# Shaping an antibody against a CbrC family protein

The target is a CbrC family protein from Pectobacteriaceae, possibly a single domain of it. Its site is mostly helical, mixing acidic and hydrophobic side chains.

Target sequence: MPNPFTASWSRSGNLLCHGNWIIHYQGRVFELPEKYREQHLGTLGIYSVIDPDDELYRDGLDEDDWILENVDWLADCFELHQVPIEECYFRFFYQAVNPQDWRCTSCAGCM

Starting antibody Fv: VH: QVQLVQSGAEVKKPGASVKVSCKAFGYTFRSDAIHWVRQAPGQGLEWVGWILLIIGMKNYAQKFQGRVTMTRDTSISTAYMELSRLRSDDTAVYYCAREIRKQEDDQIWGQGTMVTVSS VL: DIQMTQSPSSVSASVGDRVTIACRASESISTELNWYQQRPGKAPQLLIYAASNLASGVPSRFSGSGSGTDFTLTINSLQPEDFATYYCQQHKSLPYTFGGGTKLEIK

Modelled complex:
């Protein structure tokens, strides 16, 4: 089954640090809570290989740990957007966000 | 008030399976995790695994991979731990414990279930 | 897996004594460490969470300290009800793991 989530970042180039998440579920807008809209979500997609001592890059979580840490607020979003409250959909969400999560922390010269 | 009540003691032969239940009273089925911890007679505590009640996500200690299955039935607020291919060294008291992930000071433990494995 | 090493394995002490129990993690667990008390024949009970915070209803003679890999539980002025087994447990990463326990016996 293809991933029903798509995730992208609203800005590109030298303004990456001023963007927000753009997420769809089955083609419909999936809105994050305000406090998560403009920041990384803490997946392994924030990579630590560039600076292993940077606290931000050392706090990225793998899929299991991330779901455990975030299940409560994400379940509220899933209910609001009629996403099934099932483990596989939480994994789909992580898998969609993870490749994009670097964008929130890697602004070209801004941050 | 939250309470966890476990099923009664079990006596099993080697090679059999056991399924222990843990029924929750007075709690919300959102972000709670049910942990399973065992204690062999005269021994320390050993974490077996946990199940996240809202979505059924589970994680087992590597020692039990392939032999343990944790499930839950949200309609009756009950978690289960099944251990298969029992051996005599699986003899232990098996505890369930509730933990709210971000409120670590709020833990409730079941009374324990003695599982005895003998020929 | 993160291994938790607890010492001593047992200690004999008198009412009124001060006892210190150590717990060491095989890698940093920040402050993600709990202490449990288990009285004979009973389920464990949470004593200290996040390395240093007393759980609800726990007397102030108990204290916890440490971060990273080295943690300490201290019991000041032992009472008769404190004779039990004490376990540390890390919950930084799965699988969660316990120390081997410290049995506190009356001298």
């Amino acid at each position: 089954m293809p991933n029903p989530f798509t995730a992208s970042w609203s800005r590109s180039g030298n303004l990456l640090c001023h963007g927000n998440w753009i997420i769809h579920y089955q083609g419909r807008v999936f809105e994050l809570p305000e406090k998560y809209r403009e920041q990384h979500l803490g997946t392994l997609g924030i990579y630590s290989v560039i600076d292993p001592d940077d606290e931000l890059y050392r706090d990225g979580l793998d899929e299991d740990d991330w779901i455990l840490e975030n299940v409560d607020w994400l379940a509220d979003c899933f209910e609001l957007h009629q996403v099934p409250i099932e483990e596989c959909y939480f994994r789909f969400f992580y898998q969609a966000v993870n490749p994009q999560d670097w964008r929130c922390t890697s602004c070209a010269g801004c941050m | 008030q939250v309470q966890l009540v476990q099923s009664g003691a079990e006596v099993k032969k080697p090679g059999a399976s056991v399924k222990v239940s843990c029924k929750a009273f007075g709690y919300t089925f959102r972000s709670d995790a049910i942990h399973w911890v065992r204690q062999a007679p005269g021994q320390g505590l050993e974490w077996v695994g946990w199940i996240l009640l809202i979505i059924g996500m589970k994680n087992y200690a590597q020692k039990f991979q392939g032999r343990v299955t944790m499930t839950r039935d949200t309609s009756i607020s009950t978690a289960y731990m099944e251990l298969s291919r029992l051996r005599s060294d699986d003899t232990a008291v098996y505890y369930c414990a509730r933990e709210i992930r971000k409120q670590e000071d709020d833990q409730i433990w079941g009374q324990g279930t003695m599982v005895t494995v003998s020929s | 897996d993160i291994q938790m090493t607890q010492s001593p394995s047992s200690v004999s002490a008198s009412v009124g004594d001060r006892v210190t129990i150590a717990c060491r993690a095989s890698e940093s667990i920040s402050t993600e460490l709990n202490w449990y008390q288990q009285r004979p024949g009973k389920a464990p009970q949470l004593l200290i969470y996040a390395a240093s915070n007393l759980a609800s209803g726990v007397p102030s003679r108990f204290s916890g300290s440490g971060s990273g890999t080295d943690f300490t539980l201290t019991i000041n002025s032992l009472q008769p009800e404190d004779f039990a087994t004490y376990y540390c447990q890390q919950h930084k990463s799965l699988p969660y793991t316990f120390g081997g326990g410290t049995k506190l016996e009356i001298k």

Numbering is sequential along each chain. All structures and outcomes here are computed, and none has been checked by experiment. Each round edits the incumbent, the best design so far.

## The heavy-chain loops across the site

What happens with heavy-chain Ile54 to Phe, Met57 to Tyr, Asn59 to His and Arg101 to Tyr? Ile54 rests on target Ile85, and Met57 on target Asp64, Ile67 and Glu87. Asn59 grazes target Asp64, while Arg101 meets target Leu68 and Glu69.

Predicted binding is far weaker. No reliable pose emerges, so crowding by the new rings is only a guess.

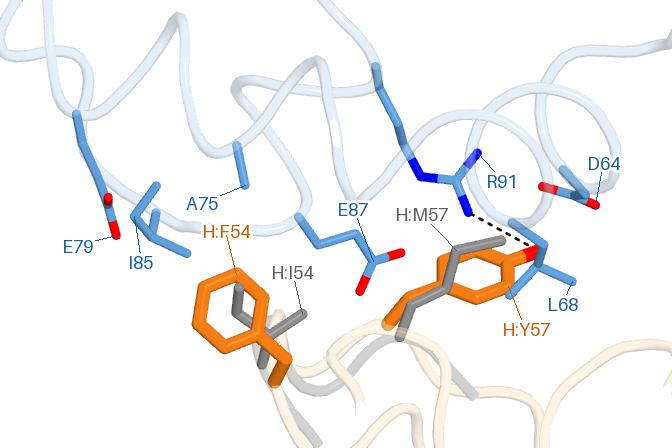
Heavy-chain Met57 to Tyr and Ile54 to Phe, with old side chains gray, new ones orange and target residues, including Asp64, Ile85 and Glu87, blue. These views use one predicted model apiece and draw its polar contacts as dashes; the text counts only contacts that most of the models share.

How do heavy-chain Ser31 to Trp and Arg101 to Leu fare? Ser31 touches target Asp72, while Arg101 contacts target Leu68 and salt-bridges Glu69.

Predicted binding is essentially unchanged. Trp31 covers target Asp72 and Ala75, Leu101 skims target Leu68 and Val71, and heavy-chain Lys102 gains a salt bridge to target Asp72. Gains and losses may cancel, and the incumbent stays.

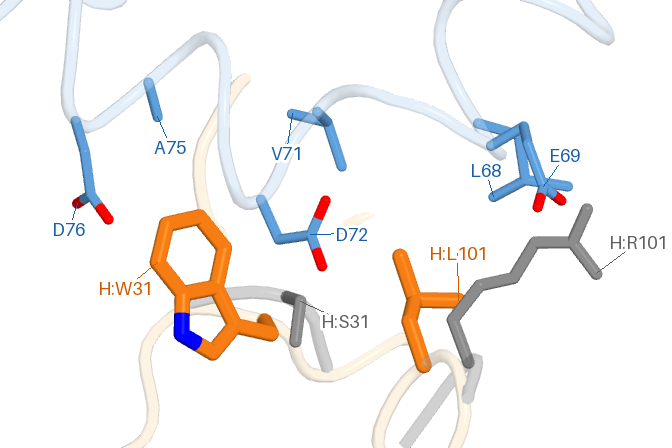
Heavy-chain Ser31 to Trp and Arg101 to Leu, with target Leu68, Glu69, Asp72 and Ala75.

What about heavy-chain Leu53 to Tyr, Ile54 to Asp and Glu99 to Asp? Only Ile54 has a steady partner, target Ile85.

The modelled interaction gets weaker, and the pose is uncertain. A carboxylate plausibly suits that hydrophobic partner poorly.

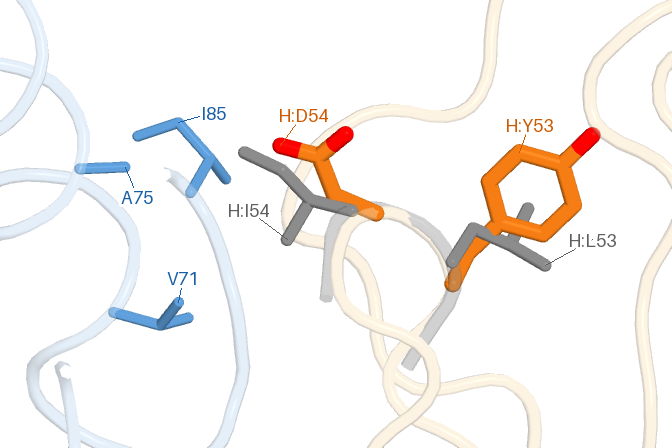
Heavy-chain Ile54 to Asp and Leu53 to Tyr, with target Val71, Ala75 and Ile85.

What follows from heavy-chain Ile54 to Asn and Gly56 to Ala? Ile54 leans on target Ile85, and Gly56 brushes target Glu87.

The predicted loss is large, with no dependable pose. Polar asparagine may forfeit the hydrophobic contact, though its effect is not isolated.

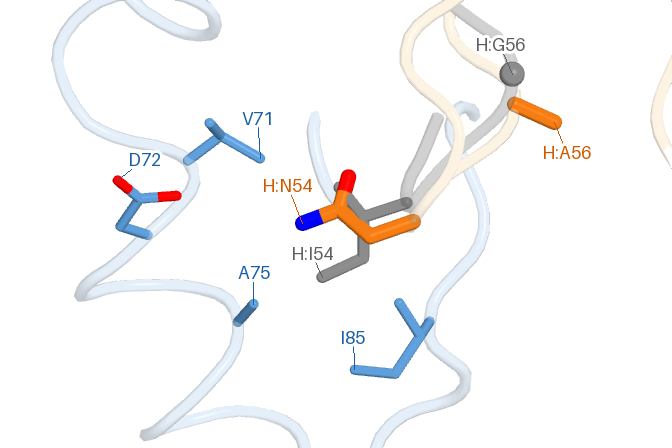
Heavy-chain Ile54 to Asn and Gly56 to Ala, with target Val71, Ala75 and Ile85.

How does the design take heavy-chain Arg30 to Ile, Ser31 to Asn, Gly56 to Lys and Met57 to Tyr? Arg30 salt-bridges target Asp76 and Glu79, and Ser31 meets target Asp72. Gly56 grazes target Glu87, while Met57 spans target Asp64, Ile67 and Glu87.

It is predicted to bind much more weakly and cannot be placed reliably. Isoleucine cannot form arginine's salt bridges, which is one possible cause.

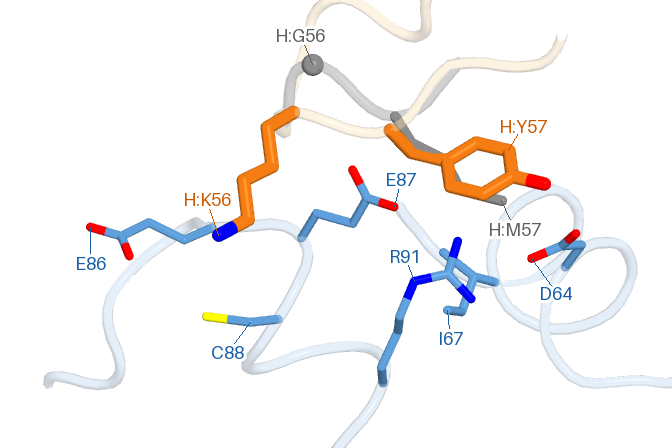
Heavy-chain Met57 to Tyr and Gly56 to Lys, overlaid on the earlier pose, with target Asp64, Ile67 and Glu87.

What comes of heavy-chain Arg30 to Lys, Ser31 to Gly, Ile55 to Thr and Arg101 to Gly? Ile55 nestles against target Ile85, Glu86, Glu87 and Phe90. The others contact target Leu68, Glu69, Asp72, Asp76 and Glu79 between them.

Predicted binding is reduced. The pose is unresolved, but threonine may be too small and polar to replace Ile55.

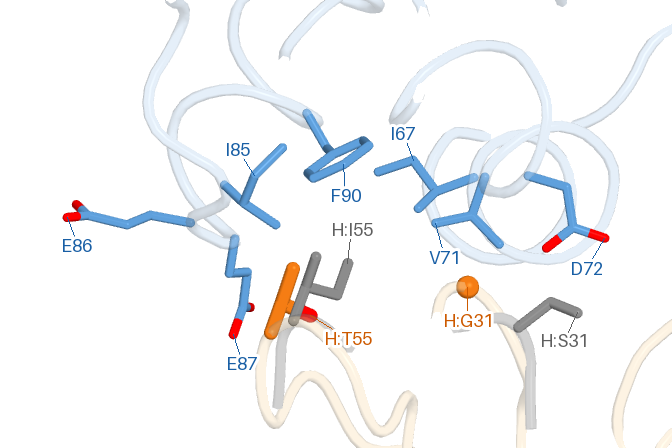
Heavy-chain Ile55 to Thr and Ser31 to Gly, with target Asp72, Ile85 and Phe90.

What do heavy-chain Leu52 to Asp and Gly56 to Leu do? Leu52 covers target Val71, and Gly56 just reaches target Glu87.

They bring a large predicted loss and no trustworthy pose. Burying a charge against valine would be costly, which may contribute.

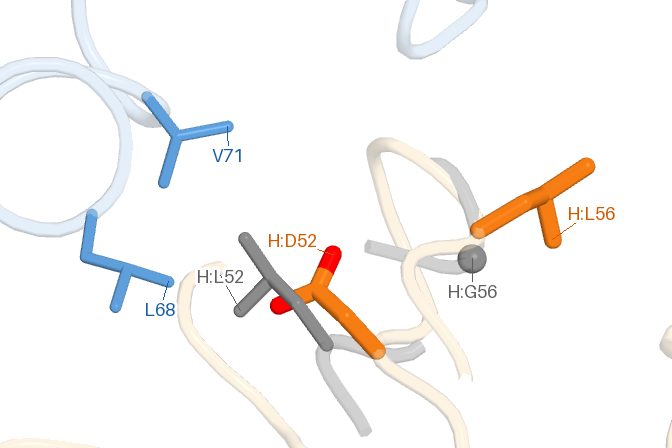
Heavy-chain Leu52 to Asp and Gly56 to Leu, with target Leu68 and Val71.

## Around target Leu68, Val71 and Asp72

What is the effect of heavy-chain Arg101 to Thr with light-chain Tyr96 to Ile? The arginine engages target Leu68 and Glu69, and the tyrosine brushes target Leu68.

Predicted binding stays about level, so the incumbent remains. Neither new residue holds a steady contact, suggesting that the arginine's salt bridge is dispensable.

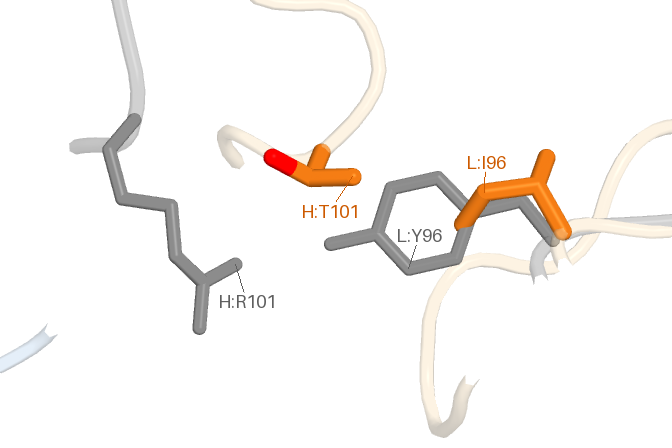
Heavy-chain Arg101 to Thr and light-chain Tyr96 to Ile, with the old binder overlaid on the new pose.

How do heavy-chain Met57 to Trp, Arg101 to Lys and Lys102 to His compare? Met57 lies on target Asp64, Ile67 and Glu87, and Arg101 on target Leu68 and Glu69. Lys102 hydrogen-bonds to the backbone of target Glu69.

Predicted binding is weaker. Trp57 adds target Leu68 to the old contacts, and Lys101 keeps the salt bridge to target Glu69, which His102 only grazes. The lost hydrogen bond or the ring's bulk may outweigh the added packing.

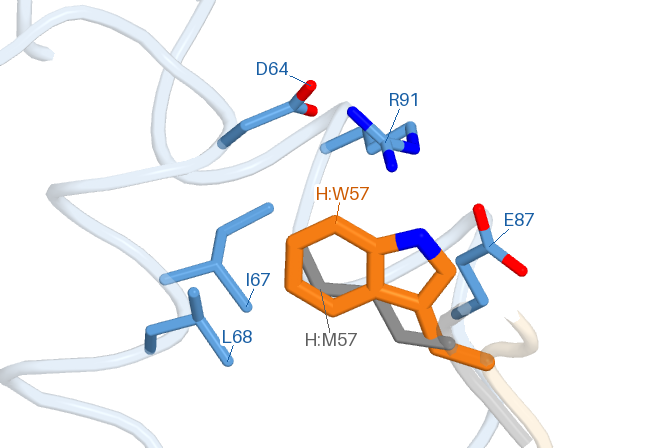
Heavy-chain Met57 to Trp, with target Asp64, Ile67, Leu68 and Glu87.

What about heavy-chain Leu52 to Tyr and Ile55 to Thr, plus light-chain Leu94 to Trp? Leu52 touches target Val71, Ile55 meets target Ile85 through Glu87 and Phe90, and Leu94 skims target Asp65 and Leu68.

The modelled interaction gets much weaker, without a settled pose. Replacing these aliphatic side chains may spoil a close hydrophobic fit.

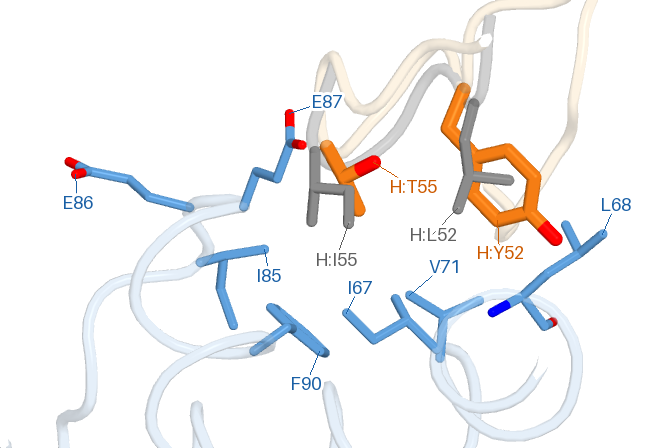
Heavy-chain Ile55 to Thr and Leu52 to Tyr, overlaid on the earlier pose, with target Val71, Ile85 and Phe90.

What happens with heavy-chain Leu52 to Phe and Ile54 to Trp? The old residues sit on target Val71 and Ile85, respectively.

The result is a predicted loss. Phe52 adds target Leu68, and Trp54 adds target Val71 and Ala75. Heavy-chain Ile55 gains a backbone hydrogen bond to target Glu87 but stops packing against target Ile85 through Glu87, so the rings may displace it.

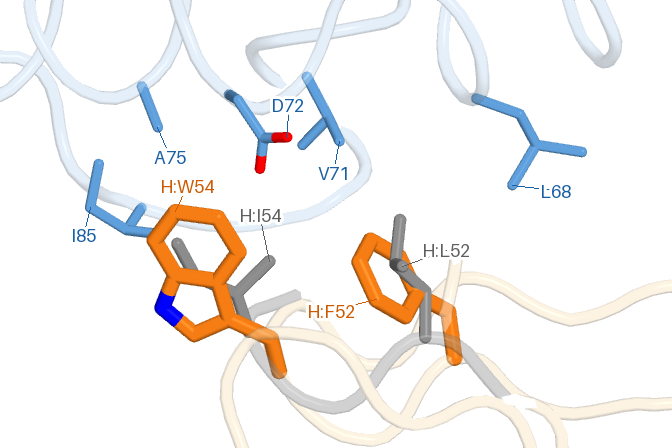
Heavy-chain Ile54 to Trp and Leu52 to Phe, with target Leu68, Val71, Ala75 and Ile85.

How do heavy-chain Ser31 to Thr and Ile54 to Leu fare? Ser31 contacts target Asp72, and Ile54 contacts target Ile85.

This design is predicted to bind more tightly and becomes the incumbent. Thr31 adds a hydrogen bond to target Asp72 and Leu54 keeps target Ile85, although heavy-chain Arg101 loses its contacts. The new bond, leucine's shape or both could be responsible.

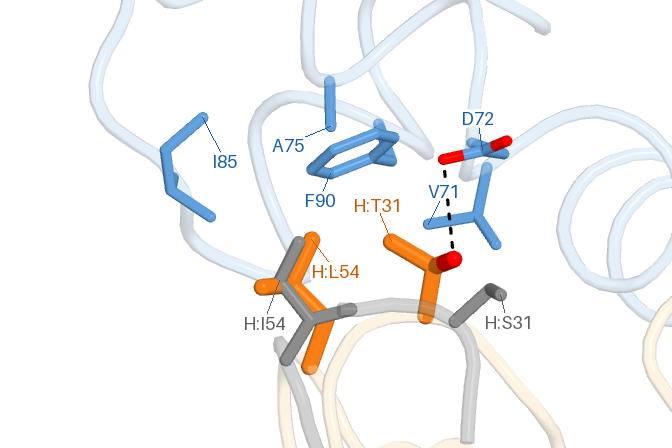
Heavy-chain Ile54 to Leu and Ser31 to Thr, with target Asp72 and Ile85.

## The light chain and the rim

What follows from heavy-chain Gly56 to Ala and light-chain Lys92 to Tyr? Gly56 now lacks a steady partner, while Lys92 lies against target Arg58 and hydrogen-bonds to its backbone.

Predicted binding is reduced. Ala56 grazes target Glu87, and Tyr92 makes no lasting contact. The pose shifts, breaking hydrogen bonds from heavy-chain Asn59 to target Asp64 and from light-chain Tyr96 to target Asp65. These losses may together explain the result.

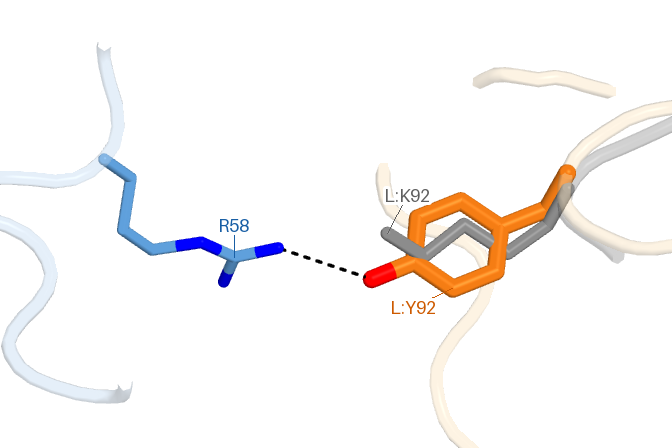
Light-chain Lys92 to Tyr near target Arg58, with the old binder overlaid on the new pose.

What comes of heavy-chain Ala33 to Ile with light-chain Ser30 to Asn and Pro95 to Leu? Ala33 brushes target Leu68, Ser30 hydrogen-bonds to target Asp59, and Pro95 has no regular contact.

The round brings a predicted gain, and all three edits carry forward. Ile33 still only brushes target Leu68, and neither light-chain replacement holds a contact. Elsewhere, heavy-chain Arg30 bonds to the backbone of target Asp72, while heavy-chain Ile55 and Met57 reach target Val71 and Leu68, respectively. Other contacts disappear, so the cause is unclear.

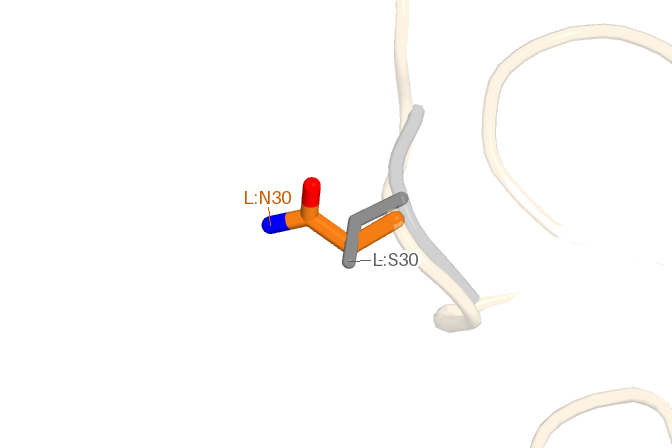
Light-chain Ser30 to Asn, with the old binder overlaid on the new pose.

What do heavy-chain Ile100 to Val, Gln103 to Arg and Asp105 to Glu do alongside light-chain Thr31 to Asn? None of the old residues touches the target steadily.

Predicted binding is about the same, and the incumbent stands. The replacements also lack steady contacts, which probably explains it.

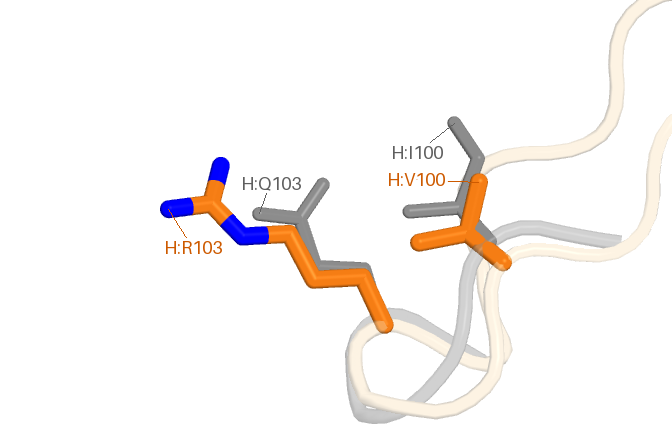
Heavy-chain Ile100 to Val and Gln103 to Arg, with no target residue near enough to draw.

## The loops facing the target's acidic residues

What about heavy-chain Arg30 to Ser, Thr31 to Gly and Leu54 to Phe, plus light-chain Leu94 to Tyr? Arg30 salt-bridges target Asp72 and Asp76, Thr31 touches target Asp72, and Leu54 meets target Ile85. Leu94 covers target Asp64, Asp65 and Leu68.

Predicted binding is far weaker. Phe54 contacts target Ala75 and Ile85, and Tyr94 contacts target Leu68 and hydrogen-bonds to target Glu69. However, Ser30 and Gly31 disengage, and heavy-chain Leu52 leaves target Val71. Releasing the acidic patch is a likely contributor.

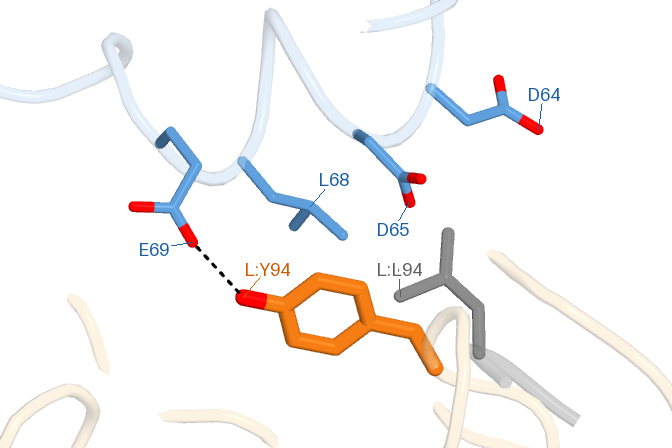
Light-chain Leu94 to Tyr, with target Asp64, Asp65, Leu68 and Glu69.

How does the design take heavy-chain Asp32 to Ser, Gly56 to Ala, Gln103 to Arg and Glu104 to Pro? Gly56 grazes target Glu87, and the others have no steady partners.

Predicted binding is improved, giving a new incumbent. Contacts at the edited positions stay the same, while heavy-chain Lys102 trades its salt bridge with target Glu69 for a backbone hydrogen bond. That explains little, but removing two acids and adding arginine may suit this negative surface.

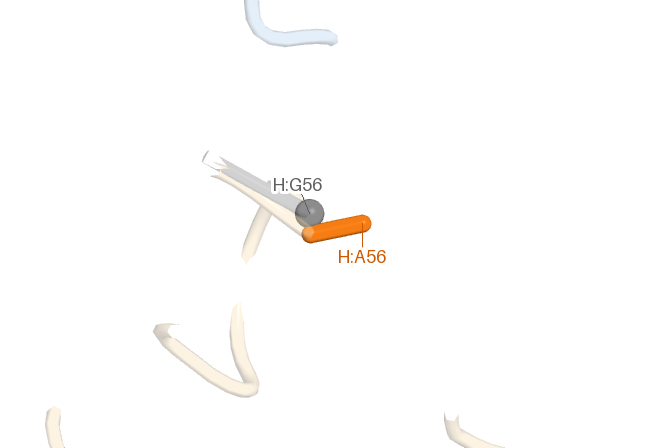
Heavy-chain Gly56 to Ala, with no target residue near enough to draw.

What happens with heavy-chain Ile55 to His, Ala56 to His and Met57 to Glu? Ile55 meets target Ile85 through Glu87 and Phe90, Ala56 skims target Glu87, and Met57 spans target Asp64, Ile67, Leu68 and Glu87.

A large predicted loss follows, with no reliable pose. Hydrophobic packing probably suffers, and the target's acids may repel the glutamate.

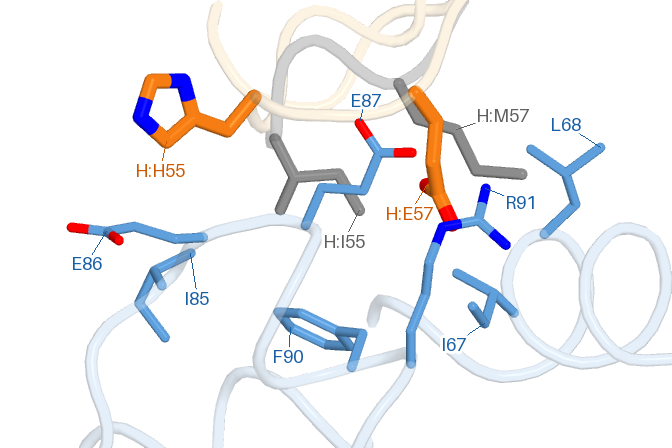
Heavy-chain Ile55 to His and Met57 to Glu, overlaid on the earlier pose, with target Ile67, Ile85, Glu87 and Phe90.

## The whole interface

The best design carries heavy-chain Thr31, Ser32, Ile33, Leu54, Ala56, Arg103 and Pro104, with light-chain Asn30 and Leu95. It is predicted to bind far more tightly than the start, through a confidently modelled interface.

Its sequence: VH: QVQLVQSGAEVKKPGASVKVSCKAFGYTFRTSIIHWVRQAPGQGLEWVGWILLLIAMKNYAQKFQGRVTMTRDTSISTAYMELSRLRSDDTAVYYCAREIRKRPDDQIWGQGTMVTVSS VL: DIQMTQSPSSVSASVGDRVTIACRASESINTELNWYQQRPGKAPQLLIYAASNLASGVPSRFSGSGSGTDFTLTINSLQPEDFATYYCQQHKSLLYTFGGGTKLEIK

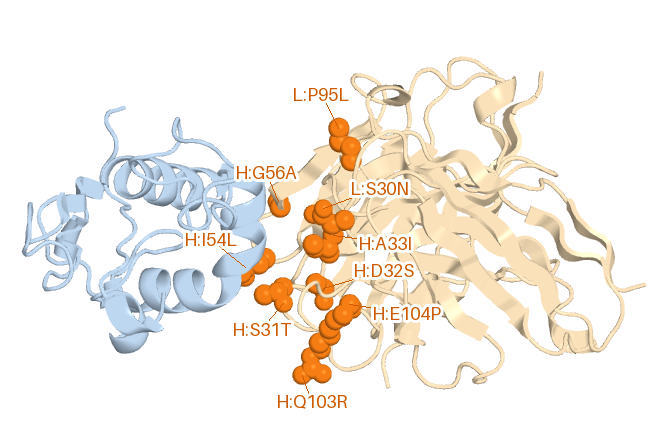
The final complex, with the target pale blue, the binder pale orange and side chains that differ from the start as orange spheres.

The predictions favor a hydrophobic center: heavy-chain Trp50 on target Leu68, Leu52 on target Val71, Leu54 on target Ile85, and Ile55 against target Ile85 through Glu87 and Phe90. Flexible heavy-chain Met57 and aliphatic light-chain Leu94 complete the packing around target Asp64 and Leu68.

At the acidic residues, they favor heavy-chain Arg30 pairing with target Asp72, Asp76 and Glu79, heavy-chain Thr31 beside target Asp72, and heavy-chain Lys102 donating a hydrogen bond to the backbone of target Glu69. A less negative binder may also help, although heavy-chain Arg101 appears replaceable.

They disfavor aromatic or polar replacements at heavy-chain positions 52, 54, 55 and 57, and the loss of heavy-chain Arg30. Because every round combines edits, each single-position preference remains an inference.